The binder covers a patch formed mainly by two helical stretches of its target, where small alanines and valines lie among polar side chains. The target is a PIN family protein from Euzebyaceae, the toxin component of a toxin-antitoxin system, and the binder is a nanobody.

Target sequence: MAEFLVDRSLGRHVVPNAVRAQGHTVHTLWSVYGDAEQDLADTEFLGDAGRHGWAVLTGDMRIRRVAHELAVVEAEGVRMFALPRGHLRGVEQAARFVDNLPAILRACDRPGPYIYAVLRDRIERRWP

Starting nanobody: EVQLVESGGGLVQAGGSLRLSCVASGITSISVFMAWYRQPPGNERDWVATIYNDRTNYADSVKGRFTVSRDNAKNTLYLQMNSLEPEDTATYYCWDLVREIWGQGTLVTVSS

In silico complex, binder last:
Amino acid sequence: MAEFLVDRSLGRHVVPNAVRAQGHTVHTLWSVYGDAEQDLADTEFLGDAGRHGWAVLTGDMRIRRVAHELAVVEAEGVRMFALPRGHLRGVEQAARFVDNLPAILRACDRPGPYIYAVLRDRIERRWP
Amino acid sequence: EVQLVESGGGLVQAGGSLRLSCVASGITSISVFMAWYRQPPGNERDWVATIYNDRTNYADSVKGRFTVSRDNAKNTLYLQMNSLEPEDTATYYCWDLVREIWGQGTLVTVSS
């Protein structure tokens, strides 16, 4: 029942496919913005995610260190779920999200803003 | 070349059971993420079930009636369909969601 936006770091194939095959709507930057996604600032898609109520899935935690992007997460109430390590690849990334999807969905019952780390067997709030 | 071939479809009375098989060739093992979809006549393809290793998930409309399973030694994915209803009438497809390969489909018709 949740709607997700998968960012560029997770690709447009295995992770979106795996979450869709759990019965959820999943957008990719390419599906929403097409060719324009190459030039899209992160603040633009974060703003759109907040306005559409899309929970954001991302492949790393670096947004916590980018002040102007974090400000958008805060201002738009973005619900974000991030892999804490950036070296996982497609199938492993998908497994992390699928394994934790029940917890992600429970967290999504609460309004943002927040950023959770998606670990092997649990999620942990890392911001605020 | 990797191919997926479904079988086991057919005509069955409401309340009956069928077991669908999806056999993969051209690979040593099927992907860790496999799914079943179905396309009712005149409708879009709908998600039915997903298997990830030993973990399964089902669409609400089939939960409790359908069971997905796999036999890695035979490179085969199964869908056990029990308590079939006319609304289950569809062409059923297996999908390797990692390789993004669909099977050709097998028709299931459930009569009242």

All effects on binding described here, like the structures themselves, are computed predictions and were never measured in a lab. Numbering runs sequentially along each chain, not by an antibody scheme. Each mutant is made from the current lead, the best nanobody so far.

## Mutant 1

Problem: In CDR3, Leu97 touches target Asn17 and Ala18, while Glu100 hydrogen-bonds to target His13 and Asn17. What comes of changing Leu97 to Ile and Glu100 to Leu?

Solution: The pair is predicted to be very harmful, leaving no reliable binding pose. Leucine cannot replace glutamate's hydrogen bonds, though either mutation could be responsible.

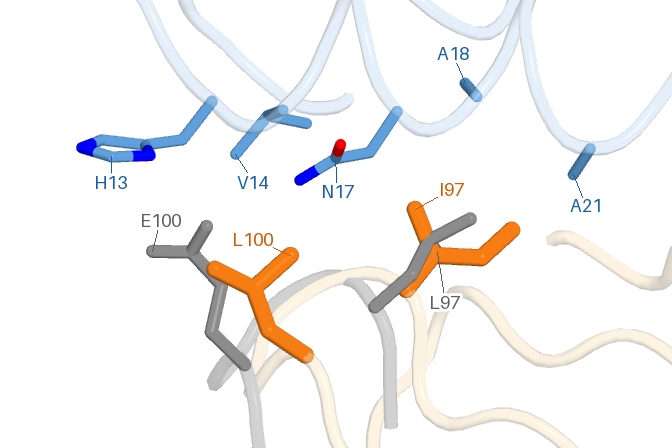
Leu97 to Ile and Glu100 to Leu near target His13, Asn17 and Ala18, with old side chains gray, new ones orange and target residues blue. Throughout, dashed lines are the polar contacts of just the one model drawn; a bond that most other predictions lack is treated as absent in the text.

## Mutant 2

Problem: Asn53 in CDR2 makes no lasting contact with the target. Does Asn53 to Gly matter?

Solution: It is predicted to be helpful, and this mutant becomes the current lead. Glycine makes no lasting contact either, so contacts don't explain the gain.

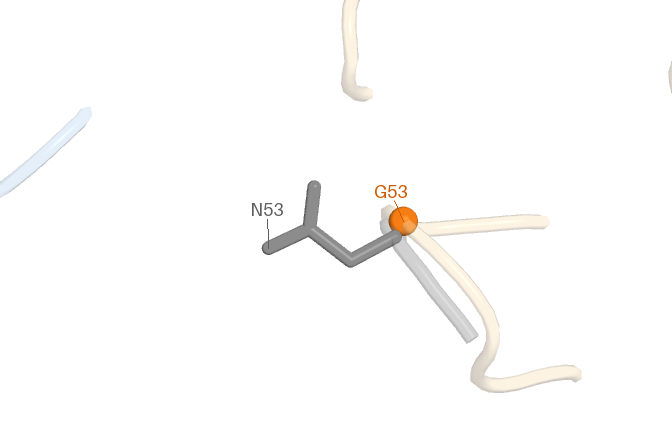
Asn53 to Gly, with no target residue near enough to draw.

## Mutant 3

Problem: Val32 in CDR1 grazes target Val91, and Arg55 in CDR2 forms a salt bridge with target Asp99. What about Val32 to Asp with Arg55 to Lys?

Solution: Predicted to be helpful, both are carried forward. Asp32 rests against target Val91, and Lys55 keeps the bridge while packing against Asp99. Binder Phe33 and Asn57 gain packing with target Ala95 and Gln22, respectively. The fit seems closer, but neither mutation can yet take the credit.

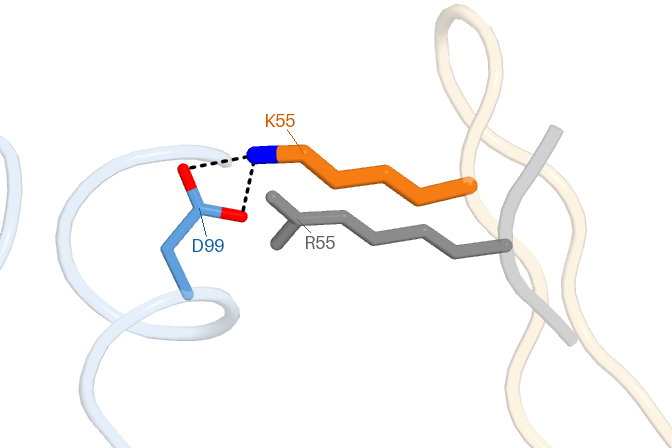
Arg55 to Lys beside target Asp99.

## Mutant 4

Problem: Tyr52 in CDR2 lies against target Ala95 and Val98 and hydrogen-bonds to Asp99, the partner of binder Lys55. How does Tyr52 to Phe with Lys55 to Gly fare?

Solution: This is predicted to be very harmful, and no dependable complex emerges. Losing both polar links to target Asp99 is the likely cause.

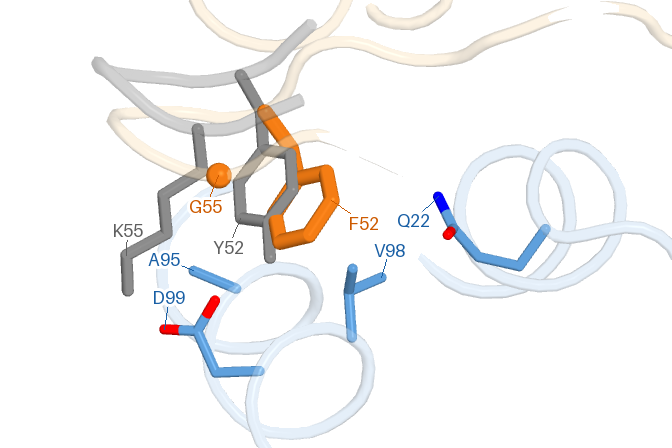
Tyr52 to Phe and Lys55 to Gly near target Ala95, Val98 and Asp99.

## Mutant 5

Problem: Trp95 in CDR3 leans on target Asn17, and Glu100 bonds to target His13 and Asn17. What follows Trp95 to Leu and Glu100 to Ser?

Solution: Together they are predicted to be very harmful. Leu95 loses steady contact, Ser100 bonds only to target Asn17, and binder Leu97 shifts from target Ala18 to Ala21. The smaller side chains probably lack reach.

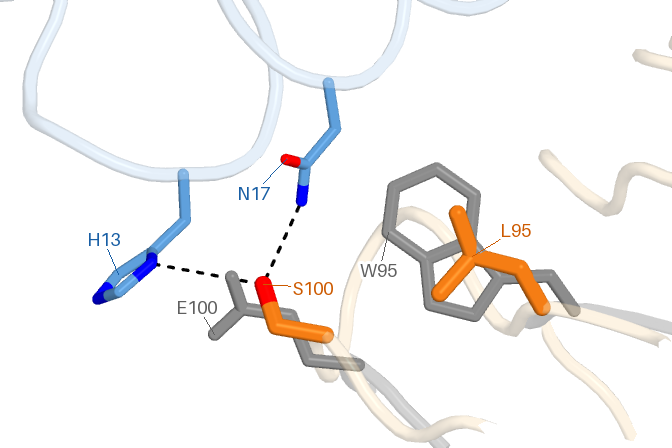
Trp95 to Leu and Glu100 to Ser near target His13 and Asn17.

## Mutant 6

Problem: What does Glu100 to Ser do alone, at the link to target His13 and Asn17?

Solution: It too is predicted to be very harmful. Serine only brushes those residues, suggesting that glutamate's length and hydrogen-bonding carboxylate matter.

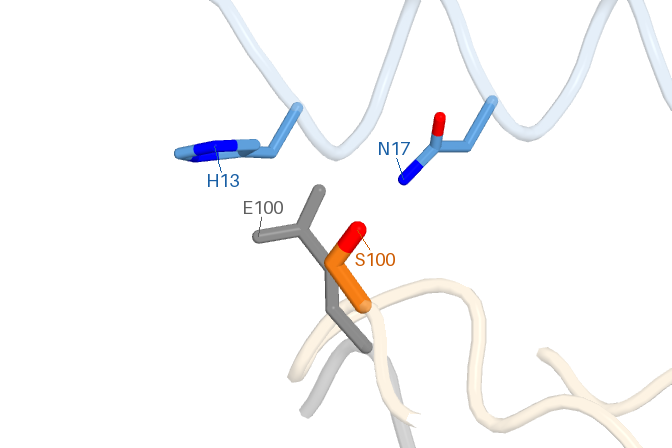
Glu100 to Ser beside target His13 and Asn17.

## Mutant 7

Problem: Asn57 in CDR2 touches and hydrogen-bonds to target Gln22. What is the effect of Asn57 to Phe?

Solution: The swap is predicted to be strongly harmful. The ring meets target Gln22 and Val98 but cannot make the hydrogen bond. Binder Asp32 loses target Val91, and binder Tyr52 loses target Val98 and its Asp99 bond, perhaps through crowding.

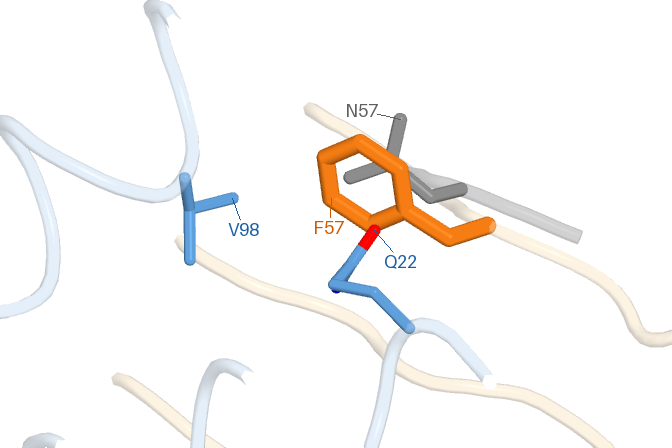
Asn57 to Phe near target Gln22 and Val98.

## Mutant 8

Problem: Leu97 and Glu100 together cover target His13, Asn17 and Ala18. How about Leu97 to Ile with Glu100 to Trp?

Solution: The combination is predicted to be very harmful, with no trustworthy pose. Losing glutamate is a plausible cause, given mutant 6.

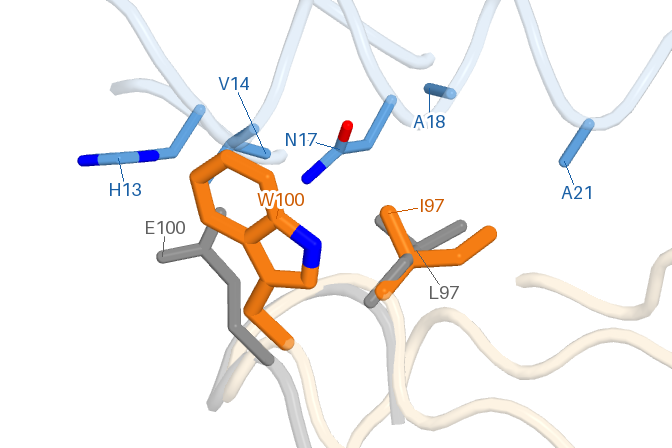
Leu97 to Ile and Glu100 to Trp near target His13, Asn17 and Ala18.

## Mutant 9

Problem: Asp32 sits against target Val91. What does Asp32 to Glu change?

Solution: It is predicted to be harmless but no advance, so the current lead stays. Glu32 keeps the charge and the contact, which may be enough, although binder Phe33 loses target Val98.

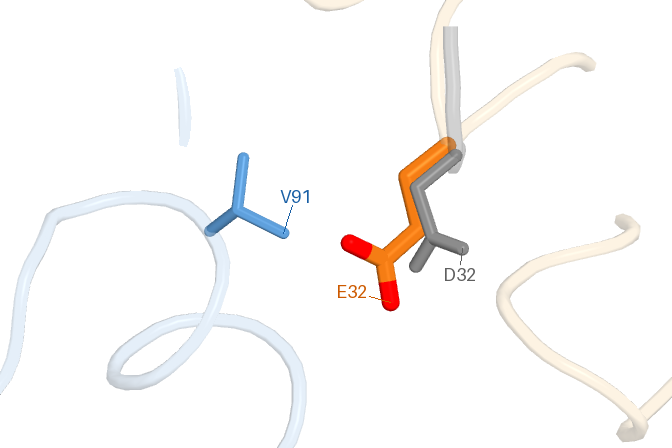
Asp32 to Glu beside target Val91.

## Mutant 10

Problem: Lys55 pairs with target Asp99. What happens on reverting Lys55 to Arg?

Solution: The reversal is predicted to be harmful. Arginine keeps both the packing and the salt bridge, so the contacts leave lysine's advantage unexplained.

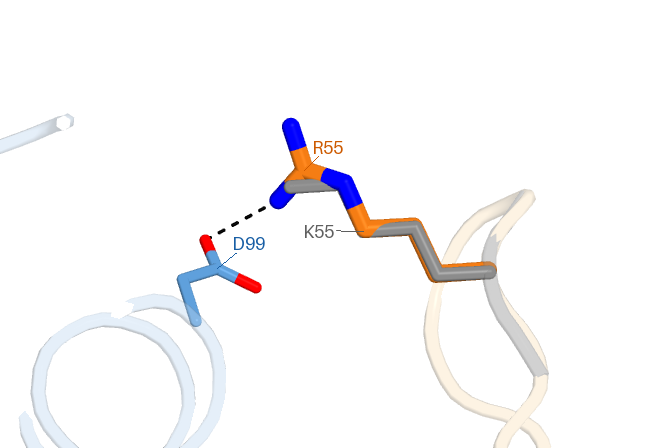
Lys55 to Arg beside target Asp99.

## Mutant 11

Problem: Tyr52 engages target Ala95, Val98 and Asp99. How does Tyr52 to Leu fare?

Solution: Leucine is predicted to be very harmful, leaving the nanobody's placement uncertain. Hydrophobicity alone apparently cannot replace tyrosine's ring and hydroxyl.

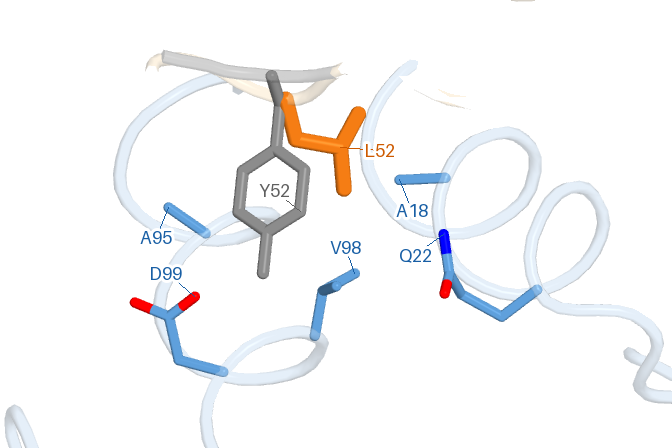
Tyr52 to Leu near target Ala95, Val98 and Asp99.

## Mutant 12

Problem: Phe33 in CDR1 nestles among target Ala18, Val91, Ala94, Ala95 and Val98, while Leu97 meets target Asn17 and Ala18. What about Phe33 to Trp with Leu97 to Val?

Solution: The pair is predicted to be harmless, but brings no gain and is not kept. Trp33 and binder Asp32 lose target Val91, while Val97 retains leucine's contacts. Similar chemistry probably preserves most of the fit.

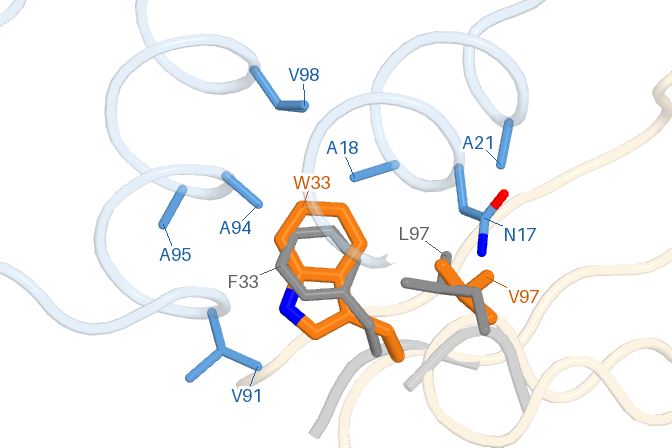
Phe33 to Trp and Leu97 to Val near target Asn17, Ala18, Val91 and Val98.

## Mutant 13

Problem: Tyr52 hydrogen-bonds to target Asp99, and Asn57 to target Gln22. What if they trade side chains, Tyr52 to Asn and Asn57 to Tyr?

Solution: The exchange is predicted to be very harmful and gives no convincing pose. Each side chain probably suits its own location.

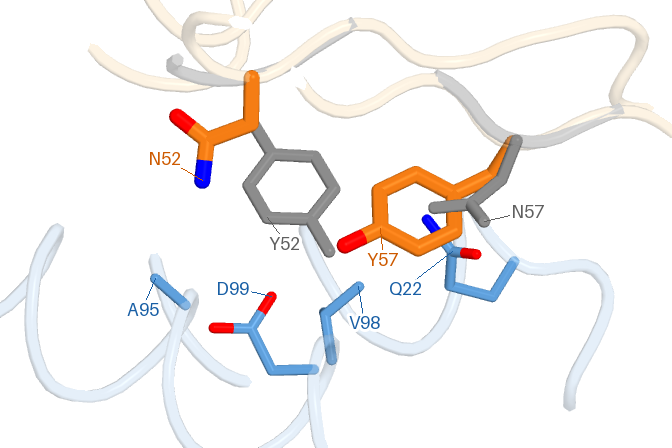
Tyr52 to Asn and Asn57 to Tyr, overlaid on the current lead's pose, near target Gln22 and Asp99.

## Mutant 14

Problem: Asn57 offers its amide to target Gln22. What does Asn57 to Gln do?

Solution: It is predicted to be very harmful. Gln57 still touches that residue but loses the hydrogen bond, probably because the extra carbon misplaces the amide.

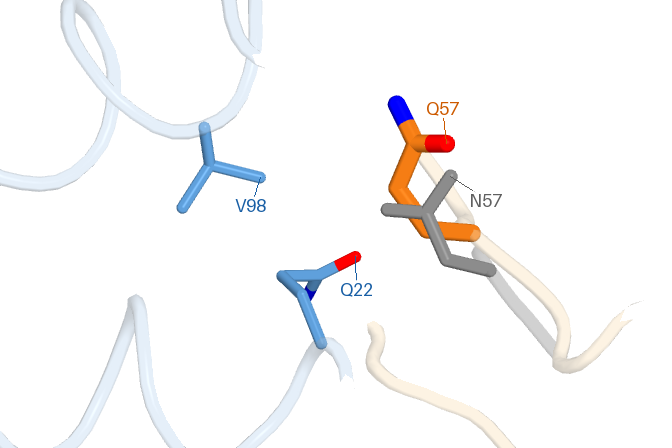
Asn57 to Gln near target Gln22 and Val98.

## Mutant 15

Problem: Asp32 touches target Val91, and Tyr52 reaches target Ala95, Val98 and Asp99. What follows Asp32 to Asn with Tyr52 to Ser?

Solution: This mutant is predicted to be very harmful, with no settled binding mode. Mutant 11 makes the missing tyrosine the likelier culprit, though Asn32 may contribute.

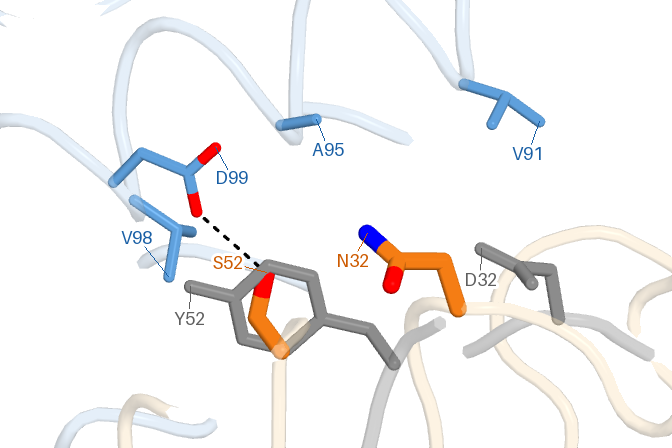
Asp32 to Asn and Tyr52 to Ser near target Val91, Ala95, Val98 and Asp99.

## Mutant 16

Problem: Phe33 spans the target's hydrophobic patch, from Ala18 to Val98. What comes of Phe33 to Leu?

Solution: The change is predicted to be strongly harmful, and the nanobody cannot be placed reliably. Since a mutant with tryptophan here held up, the patch seems to need a broad aromatic ring.

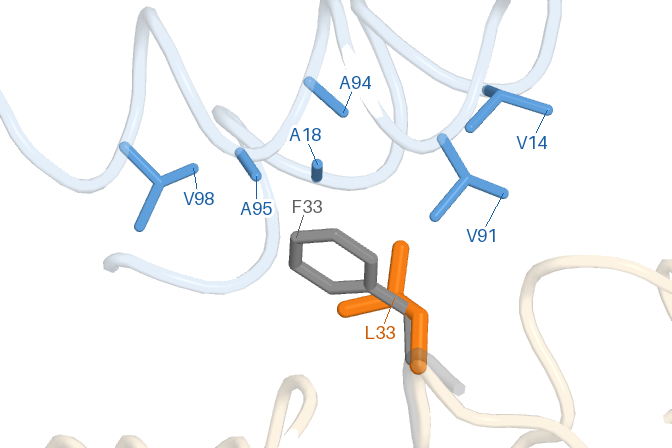
Phe33 to Leu, overlaid on the current lead's pose, near target Ala18, Val91, Ala94, Ala95 and Val98.

## Mutant 17

Problem: Trp95 and Leu97 both touch target Asn17. Leu97 also bonds to it through the backbone and contacts target Ala18. How does Trp95 to Phe with Leu97 to Ile fare?

Solution: The pair is predicted to be helpful and joins the current lead. Both keep their packing, and Ile97 and the binder's framework Tyr37 now reach target Ala21. That may outweigh losing the backbone bond and binder Asp32's contact with target Val91. Neither mutation was tried alone.

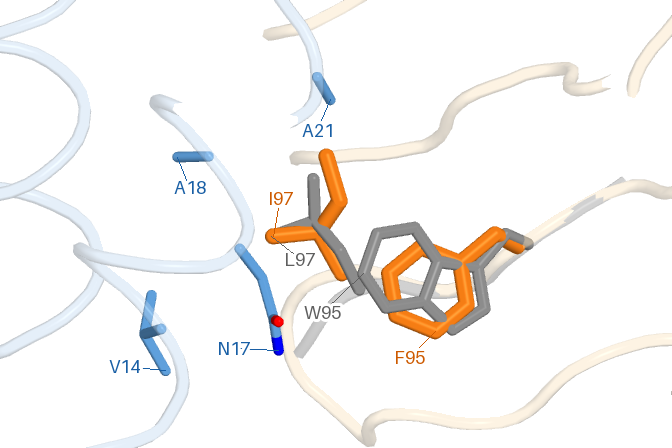
Trp95 to Phe and Leu97 to Ile near target Asn17, Ala18 and Ala21.

## Mutant 18

Problem: Ile97 lies along target Asn17, Ala18 and Ala21. What does Ile97 to Ala do?

Solution: It is predicted to be very harmful. Ala97 regains the backbone bond to target Asn17 but loses both target alanines, and binder Tyr37 loses Ala21 too. Hydrophobic bulk seems to matter more here than that bond.

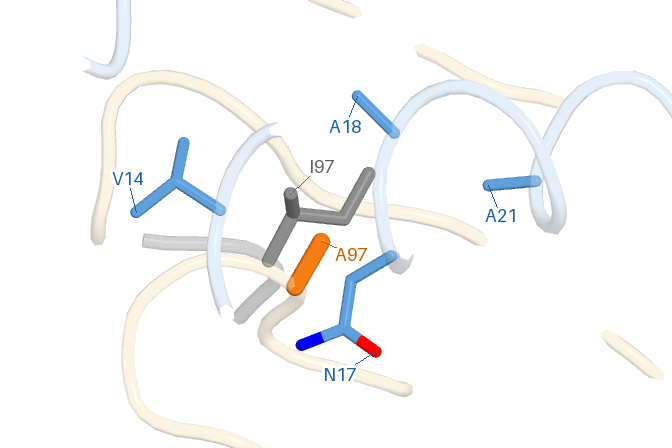
Ile97 to Ala near target Asn17, Ala18 and Ala21.

## What this target wants

The best design is mutant 17, predicted to be far better than the start. It carries Val32 to Asp, Asn53 to Gly, Arg55 to Lys, Trp95 to Phe and Leu97 to Ile.

Final nanobody: EVQLVESGGGLVQAGGSLRLSCVASGITSISDFMAWYRQPPGNERDWVATIYGDKTNYADSVKGRFTVSRDNAKNTLYLQMNSLEPEDTATYYCFDIVREIWGQGTLVTVSS

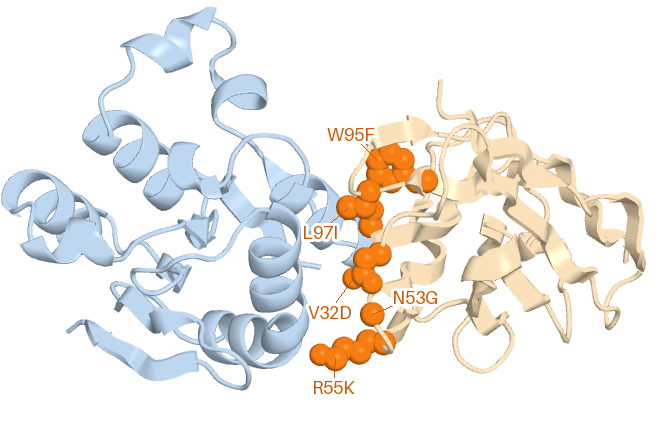
The final complex, with the target pale blue, the binder pale orange and side chains that differ from the start as orange spheres.

The predictions favor a binder that covers the target's alanines and valines with an aromatic ring at position 33 and a branched hydrophobic side chain at 97, best as Ile97 alongside Phe95. Framework Tyr37 and Trp47, with Thr50 in CDR2, meet target Ala21, and binder Val98 touches target Val91, though these positions were never varied.

Around that core, the predictions favor closely matched polar partners: Tyr52 and Lys55 for target Asp99, Asn57 for target Gln22, and Glu100 for target His13 and Asn17. Binder position 32 accepts either acidic residue, and glycine is preferred to asparagine at 53 without any steady contact.

They argue against replacing Tyr52 or Glu100, enlarging Asn57, removing the ring at 33 or trimming 97 to alanine. On this surface, even one extra carbon in a hydrogen-bonding side chain can sharply weaken predicted binding.